# Fitting a minibinder to a bacterial acyltransferase

The surface this binder covers is mostly helical, with nearby loops and a little strand completing it, and it mixes aliphatic, aromatic and basic side chains. It belongs to a bacterial phospholipid/glycerol acyltransferase domain-containing protein, and the sequence here may be just one domain of it.

Target: MQKFLKLLLKIMGWRVMEPPVPEPKCIILGVPHTSAWDFIISLLYYNSEGHKAYVMVKDSFFRWPFGRPLRALGGIPVKQGKGANLVLQVIKEFQSREILHLAIAPEGTRKATERWKTGFHTIARAANVPVYLGYFDWKRKEIGRGEKFELTDDVQGDLKRIRQYYKDKGVVGKHPEKFTPGSDLE

The binder is a helical miniprotein of 67 residues.

Starting design: GPVEEAKAFGEEVIAEAGKPLEELEEKFLKFLEKYKDLFREGSDDGMMIVVIVANALFIVLFKKAAQ

A model of the two together, with the target as the first chain:
């Protein structure tokens, strides 16, 4: 399976930049998220490196023919409007498992947005798990789990520093006009 | 078109699930290589093809595990 997924990523033109996160439990951010392809490439990447990752995916994506492959690769269907309950469920899931790598798109949508969601920060602090600054760059076709980021009690300051990191890194989404990392930074 | 070809390919490999997995994997990769430009561009047809072929692969794996 890993060999097949590695060859598939090569056919699709993607370079895998890093091995999976070394810690047993973590949150991996997925930035910039501007298309459904971002989830597929991310899941192919992680499974090709021999580790399972889970992603929260809008439940409408689980219609045929997407549902079965998405679930098998680690897609977890979620309903919109359940944010607070979802955060608590994810915290409990981290507490009940020995191994859990969860990918989160802090933008919350594939469209341009001026505000990032803070759920990942709450989850990481409450569950005491590291956050990694995962990325995908459609211009260079590069994907990686990124660098570890040390969270503080200052949620908005953390978000500002993370957004600045991605802006400085210069990652380009599939739809670059939908990525707005710096609106709150200016 | 390419999506219909992917559906037909999926049915073919499911019917051949008794063959060695490495042989089936080579068939999968060869089919996907045919449409690599659709995947590299991230087209809607490319996404449909990837998902249809992945579905077929999972069915093949289930059939082999049941043996």
């Amino acid at each position: 399976m890993q060999k097949f997924l590695k060859l598939l990523l090569k056919i699709m033109g993607w370079r895998v930049m890093e091995p999976p996160v070394p810690e047993p439990k973590c949150i991996i951010l997925g930035v910039p998220h501007t298309s459904a392809w971002d989830f597929i490439i991310s899941l192919l990447y992680y499974n090709s490196e021999g580790h399972k990752a889970y992603v929260m995916v809008k439940d409408s994506f689980f219609r045929w023919p997407f549902g079965r492959p998405l679930r098998a690769l680690g897609g977890i269907p979620v309903k919109q409007g359940k944010g607070a309950n979802l955060v608590l469920q994810v915290i409990k899931e981290f507490q009940s498992r020995e191994i859990l790598h969860l990918a989160i798109a802090p933008e919350g949508t594939r469209k341009a947005t001026e505000r990032w969601k803070t759920g990942f920060h709450t989850i990481a602090r409450a569950a005491n798990v590291p956050v990694y600054l995962g990325y995908f760059d459609w211009k260079r076709k590069e994907i990686g789990r990124g660098e570890k980021f040390e969270l503080t009690d200052d949620v908005q300051g953390d978000l500002k520093r993370i957004r600045q990191y991605y802006k400085d890194k210069g990652v380009v989404g599939k739809h670059p006009e939908k990525f707005t990392p710096g609106s709150d930074l200016e | 078109g390419p999506v219909e070809e992917a559906k037909a390919f999926g049915e073919e490999v499911i019917a051949e699930a008794g063959k060695p997995l490495e042989e089936l994997e080579e068939k999968f990769l060869k089919f996907l290589e045919k449409y690599k430009d659709l995947f590299r561009e991230g087209s809607d047809d490319g996404m449909m093809i990837v998902v249809i072929v992945a579905n077929a692969l999972f069915i093949v794996l289930f059939k082999k595990a049941a043996q």

All structures and binding effects here come from computation, not measurement. Each variant makes one replacement in the template, meaning the best binder so far, and is compared with it.

## Phe28Arg

Phe28 sits in the binder's second helix. The starting design cannot be placed reliably on the target, so its contacts are unknown. With arginine here, predicted affinity falls. The placement stays uncertain, and the cost of trading a nonpolar ring for a charge is only a possible explanation.

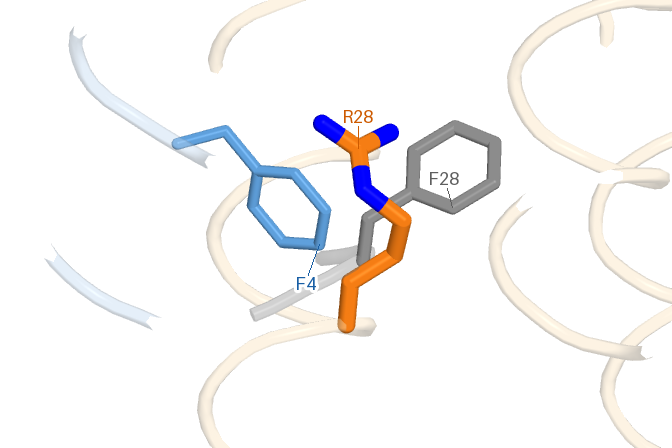
Phe28Arg is shown with target Phe4, with the old side chain in gray, the new one in orange and target residues in blue. Each close-up shows one of several predicted models, with close polar atoms joined by dashes; only those that persist from model to model count as bonds in the text.

## Phe39Lys

Further along the second helix, lysine replaces Phe39, whose partners are likewise undefined. The variant underperforms in silico. No dependable complex emerges, though the position may prefer a nonpolar side chain.

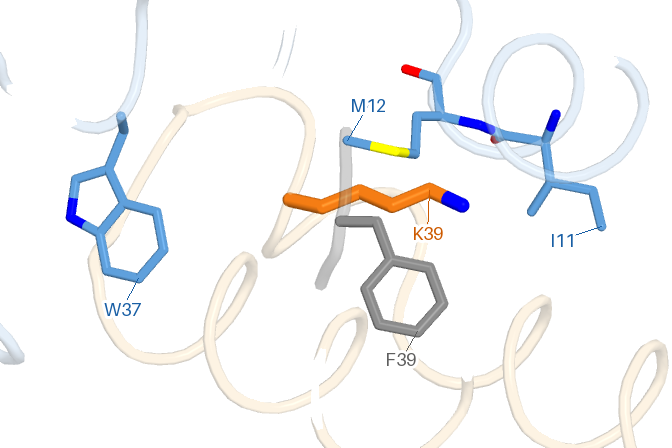
Phe39Lys appears with target Ile11, Met12 and Trp37.

## Gly46Met

Gly46, in the binder's third helix, has no side chain and no assignable contacts. Predicted affinity falls when it becomes methionine. The added bulk might crowd its neighbours, but the modelled complex is too uncertain to tell.

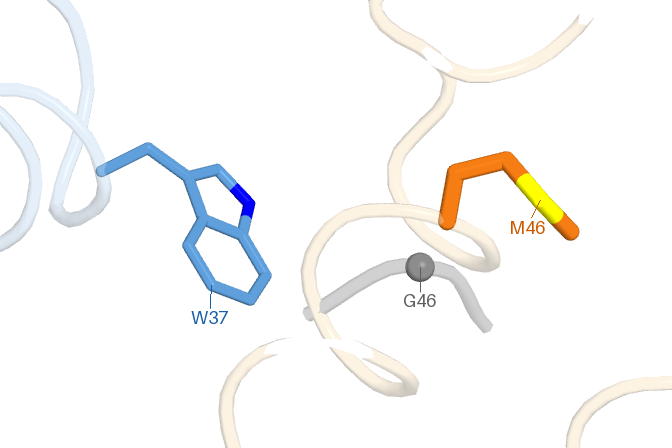
Gly46Met is drawn with target Trp37.

## Phe58Pro

Proline takes the place of Phe58, another third-helix residue with unknown partners. This replacement underperforms in silico, again without a settled position on the target. Proline lacks the backbone amide hydrogen that a helix relies on, so local distortion is a reasonable suspicion.

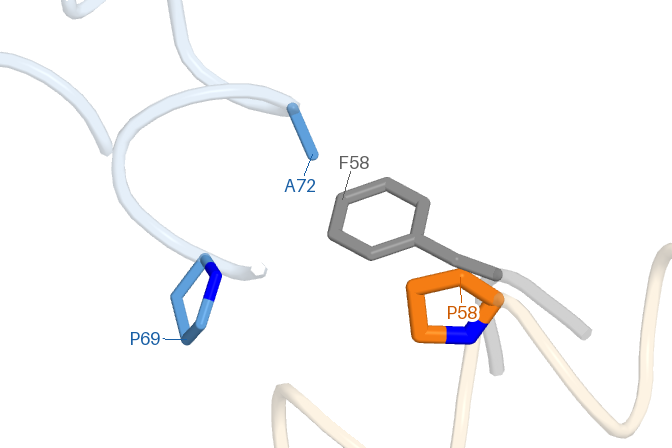
Phe58Pro is shown with target Pro69 and Ala72.

## Val50Tyr

Val50, also in the third helix and without established contacts, becomes tyrosine. The result is a fall in predicted affinity. A large ring bearing a hydroxyl may fit poorly where a compact side chain stood, although no reliable structure supports this.

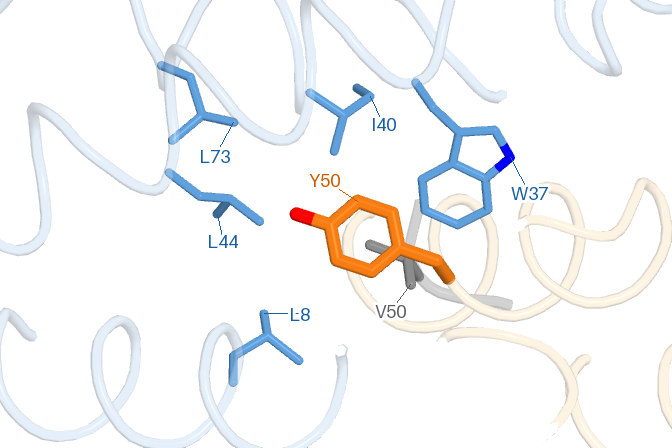
Val50Tyr appears with target Leu8, Trp37, Ile40, Leu44 and Leu73.

## Lys7Arg

In the first helix, arginine replaces Lys7, whose contacts cannot be read either. Predicted affinity is about the same. The exchange keeps a long, positive side chain and leaves the placement unresolved. The starting design remains the template.

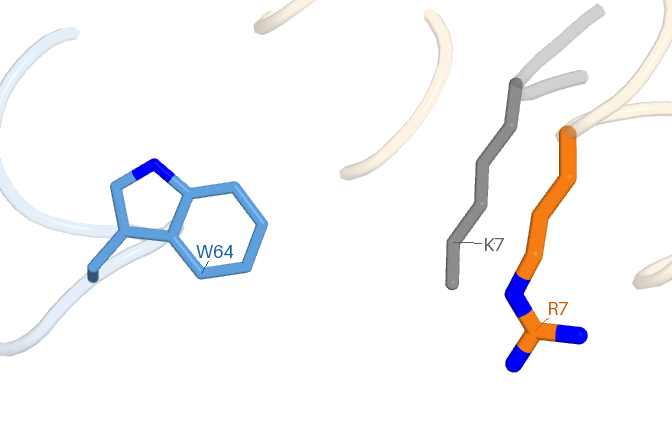
Lys7Arg is drawn with target Trp64.

## Asn55Asp

Asn55 lies in the third helix, with no defined partner, and aspartate keeps its shape while adding a negative charge. The variant outperforms the template in silico and takes its place.

The binder now has a well-defined position. Its Asp55 forms a salt bridge with target Arg68, hydrogen-bonds to target Trp64, and rests against target Arg68 and Pro69. Since size hardly changes, the likely cause is the charge, which could pair with the arginine to fix the helix in one register.

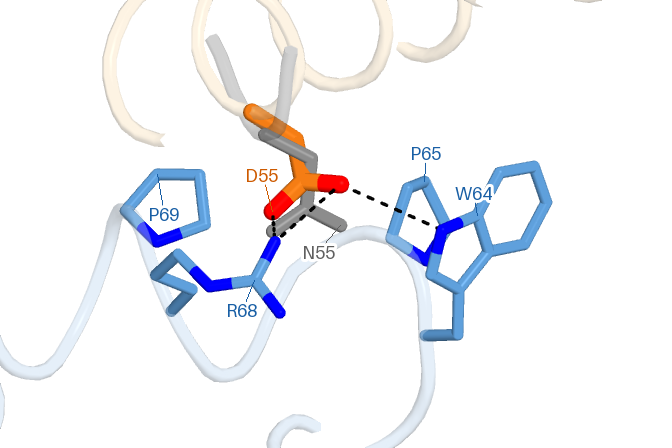
Asn55Asp is shown with target Trp64, Pro65, Arg68 and Pro69.

## Phe62Met

On the template carrying Asp55, methionine replaces Phe62, which only grazes target Arg68 from late in the third helix. Predicted affinity holds steady, and phenylalanine stays. Methionine makes the same marginal contact, suggesting that little depends on the ring.

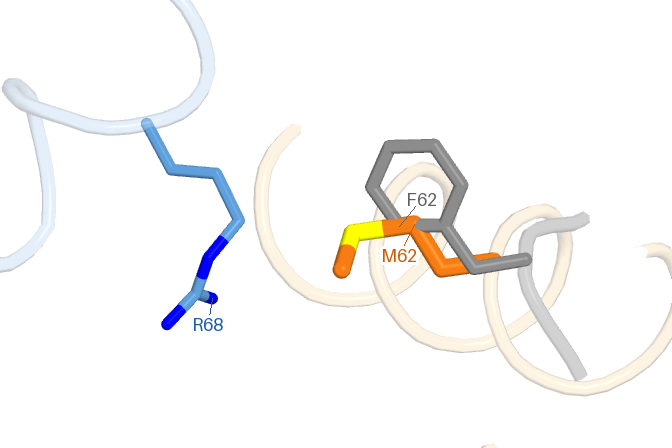
Phe62Met appears with target Arg68.

## Met47Phe

Met47, early in the third helix, lies against target Trp37, Ile40 and Phe66. With phenylalanine in its place, the binder underperforms in silico.

The ring keeps those partners and adds target Ala36. Elsewhere, binder Leu29 reaches target Phe4, while binder Leu32 loses target Leu8. A rigid ring may shift the helices where flexible methionine adapts to the available space.

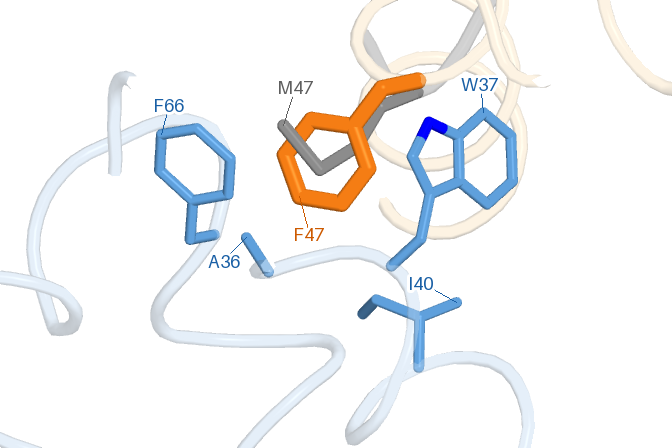
Met47Phe is drawn with target Ala36, Trp37, Ile40 and Phe66.

## Leu32Val

From the second helix, Leu32 contacts target Phe4 and Leu8. When it is shortened to valine, predicted affinity falls.

Val32 meets target Ile11 instead. Binder Asp44 gains a hydrogen bond to target Trp37, but Asp55 loses its bond to target Trp64, and binder Ala54 and Phe58 part from target Pro69 and Arg68, respectively. The shorter, β-branched side chain appears to reseat the binder at the third helix's expense.

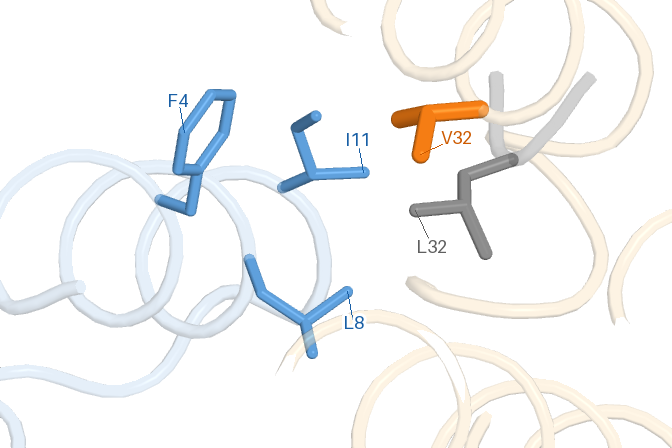
Leu32Val is shown with target Phe4, Leu8 and Ile11.

## Ile59Arg

Ile59, in the third helix, leans on target Arg68 and is replaced by arginine. The variant runs level with the template in silico and is not kept.

Arg59 still touches target Arg68, bringing like charges close. Binder Arg40 gains a hydrogen bond to the backbone of target Lys10 and a contact with target Gly13, while binder Leu29 takes over from Leu32 against target Phe4. These gains may offset the repulsion.

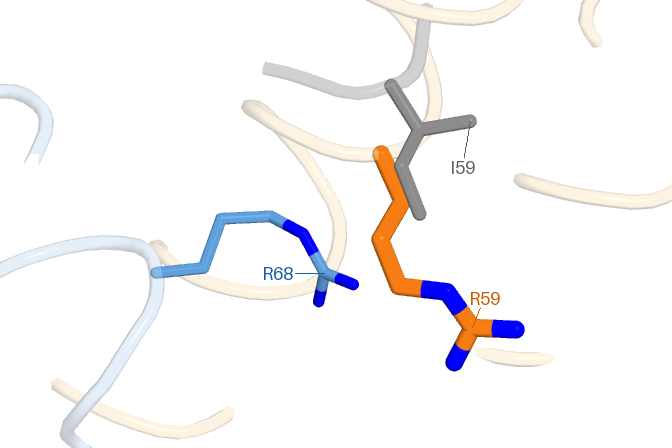
Ile59Arg appears with target Arg68.

## Met47Ala

Alanine replaces Met47, the binder residue lying against target Trp37, Ile40 and Phe66. Predicted affinity falls sharply, and the binder can no longer be placed reliably. A methyl group presumably cannot fill this hydrophobic patch. Taken with the phenylalanine variant, this suggests that the site needs both reach and flexibility.

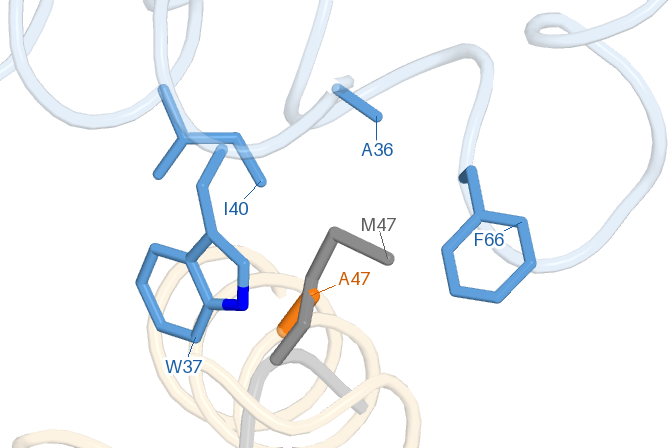
Met47Ala is drawn with target Ala36, Trp37, Ile40 and Phe66.

## Glu33Ser

Glu33, in the second helix, just brushes target Ile11. Serine leaves predicted affinity essentially unchanged, so the template stands. Its contact is equally faint, and neither the length nor the charge of glutamate seems important here.

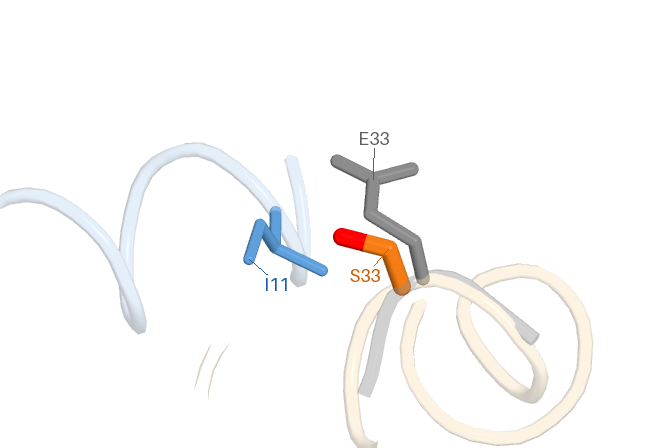
Glu33Ser is shown with target Ile11.

## Ala54Leu

Leucine replaces Ala54, which touches target Pro69 from the third helix. This variant outperforms the template in silico by a wide margin, and Leu54 is carried forward with Asp55.

Leucine keeps target Pro69 and also reaches target Leu8, bridging two helical segments. The binder's second helix adjusts too: Glu25 and Leu29 meet target Phe4 as Leu32 leaves it, and Leu29 adds target Ile11. The larger side chain probably fills hydrophobic space that alanine left empty.

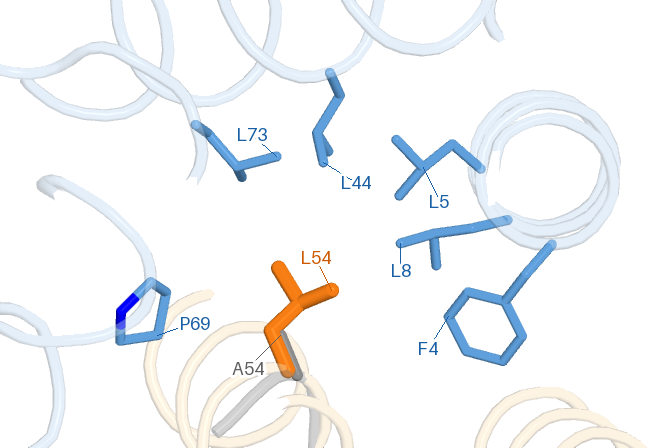
Ala54Leu appears with target Phe4, Leu5, Leu8, Leu44, Pro69 and Leu73.

## Phe58Val

In the new template, binder Phe58 spreads across target Met1, Arg68, Pro69, Ala72 and Leu73. With valine there, predicted affinity hardly moves, and phenylalanine is retained.

Valine touches only target Arg68 and Ala72, so the ring's wider coverage apparently adds little. That fits a backbone explanation for the proline result, although the templates differ.

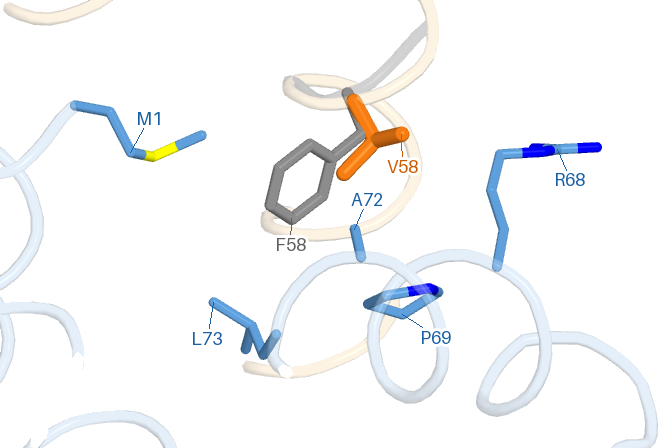
Phe58Val is drawn with target Met1, Arg68, Pro69, Ala72 and Leu73.

## Lys7Arg on the Ala54Leu+Asn55Asp template

Binder Lys7 now rests against target Trp64, and is again replaced by arginine. The two perform alike in silico, so lysine stays. Arginine keeps the contact, probably because either long, positive side chain can lie along an indole ring.

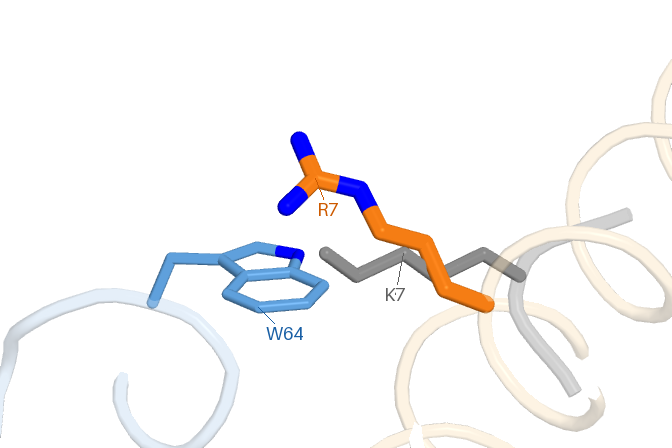
Lys7Arg is shown with target Trp64.

## Phe39Ile

Phe39, in the second helix, contacts target Ile11 and Met12 in this template. Predicted affinity rises with isoleucine, and the variant becomes the template.

Ile39 keeps only target Met12, but binder Leu32, Glu33 and Arg40 now close against target Ile11. A hydrogen bond from the backbone of binder Ser43 to target Trp37 is lost. The smaller side chain may let the helix settle closer while preserving the nonpolar character that lysine gave up.

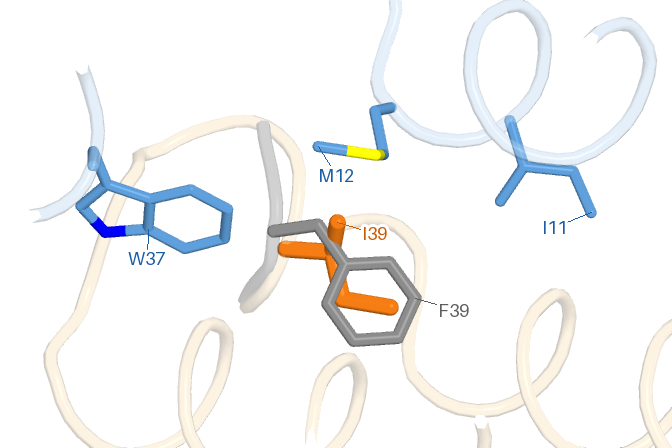
Phe39Ile appears with target Ile11, Met12 and Trp37.

## Leu32Arg

Binder Leu32, now against target Leu8 and Ile11, becomes arginine. The variant underperforms heavily in silico.

Arg32 retains only target Ile11. Binder Leu29 loses target Phe4, Glu33 loses target Ile11, and Arg40 loses its hydrogen bond to that residue's backbone. There are gains, with binder Phe28 reaching target Leu8, Met47 reaching target Met12, and Asp44 hydrogen-bonding to target Trp37. They probably cannot repay the cost of putting a charge among hydrophobic side chains.

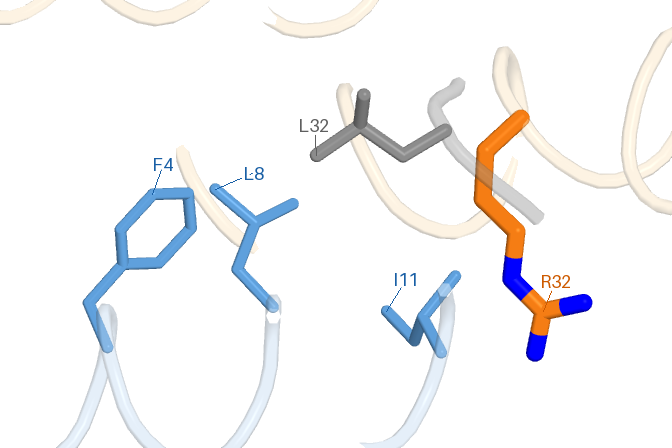
Leu32Arg is drawn with target Phe4, Leu8 and Ile11.

## Phe39Ile+Ala54Leu+Asn55Asp

The best design of the series carries Phe39Ile+Ala54Leu+Asn55Asp. It far outperforms the starting design in silico, and its interface is predicted with confidence.

Final design: GPVEEAKAFGEEVIAEAGKPLEELEEKFLKFLEKYKDLIREGSDDGMMIVVIVLDALFIVLFKKAAQ

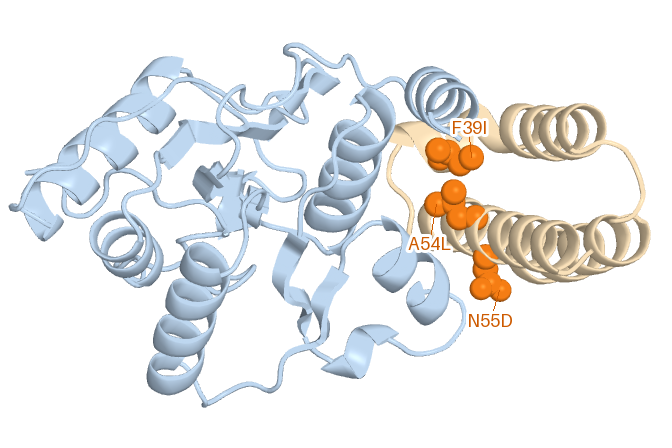
The whole final complex shows the target in pale blue and the binder in pale orange, with the side chains of Phe39Ile+Ala54Leu+Asn55Asp as orange spheres.

## What this target wants from a binder

The predictions favor a hydrophobic face on the binder's second and third helices, with a well-placed negative charge. They prefer aspartate at binder position 55, facing target Arg68 and Trp64, and leucine at 54, spanning target Leu8 and Pro69. Flexible methionine does best at 47, against target Trp37, Ile40 and Phe66. On the second helix, they favor leucine at 32, long enough to reach target Leu8, and compact, nonpolar isoleucine at 39, beside target Met12.

Binder positions 7, 33, 59 and 62 tolerate the replacements tried, and 58 accepts valine. The predictions argue most strongly against alanine at 47 and arginine at 32, and also against phenylalanine at 47 and valine at 32. With less structural support, they disfavor positive charge at 28 or 39, methionine at 46, tyrosine at 50 and proline at 58.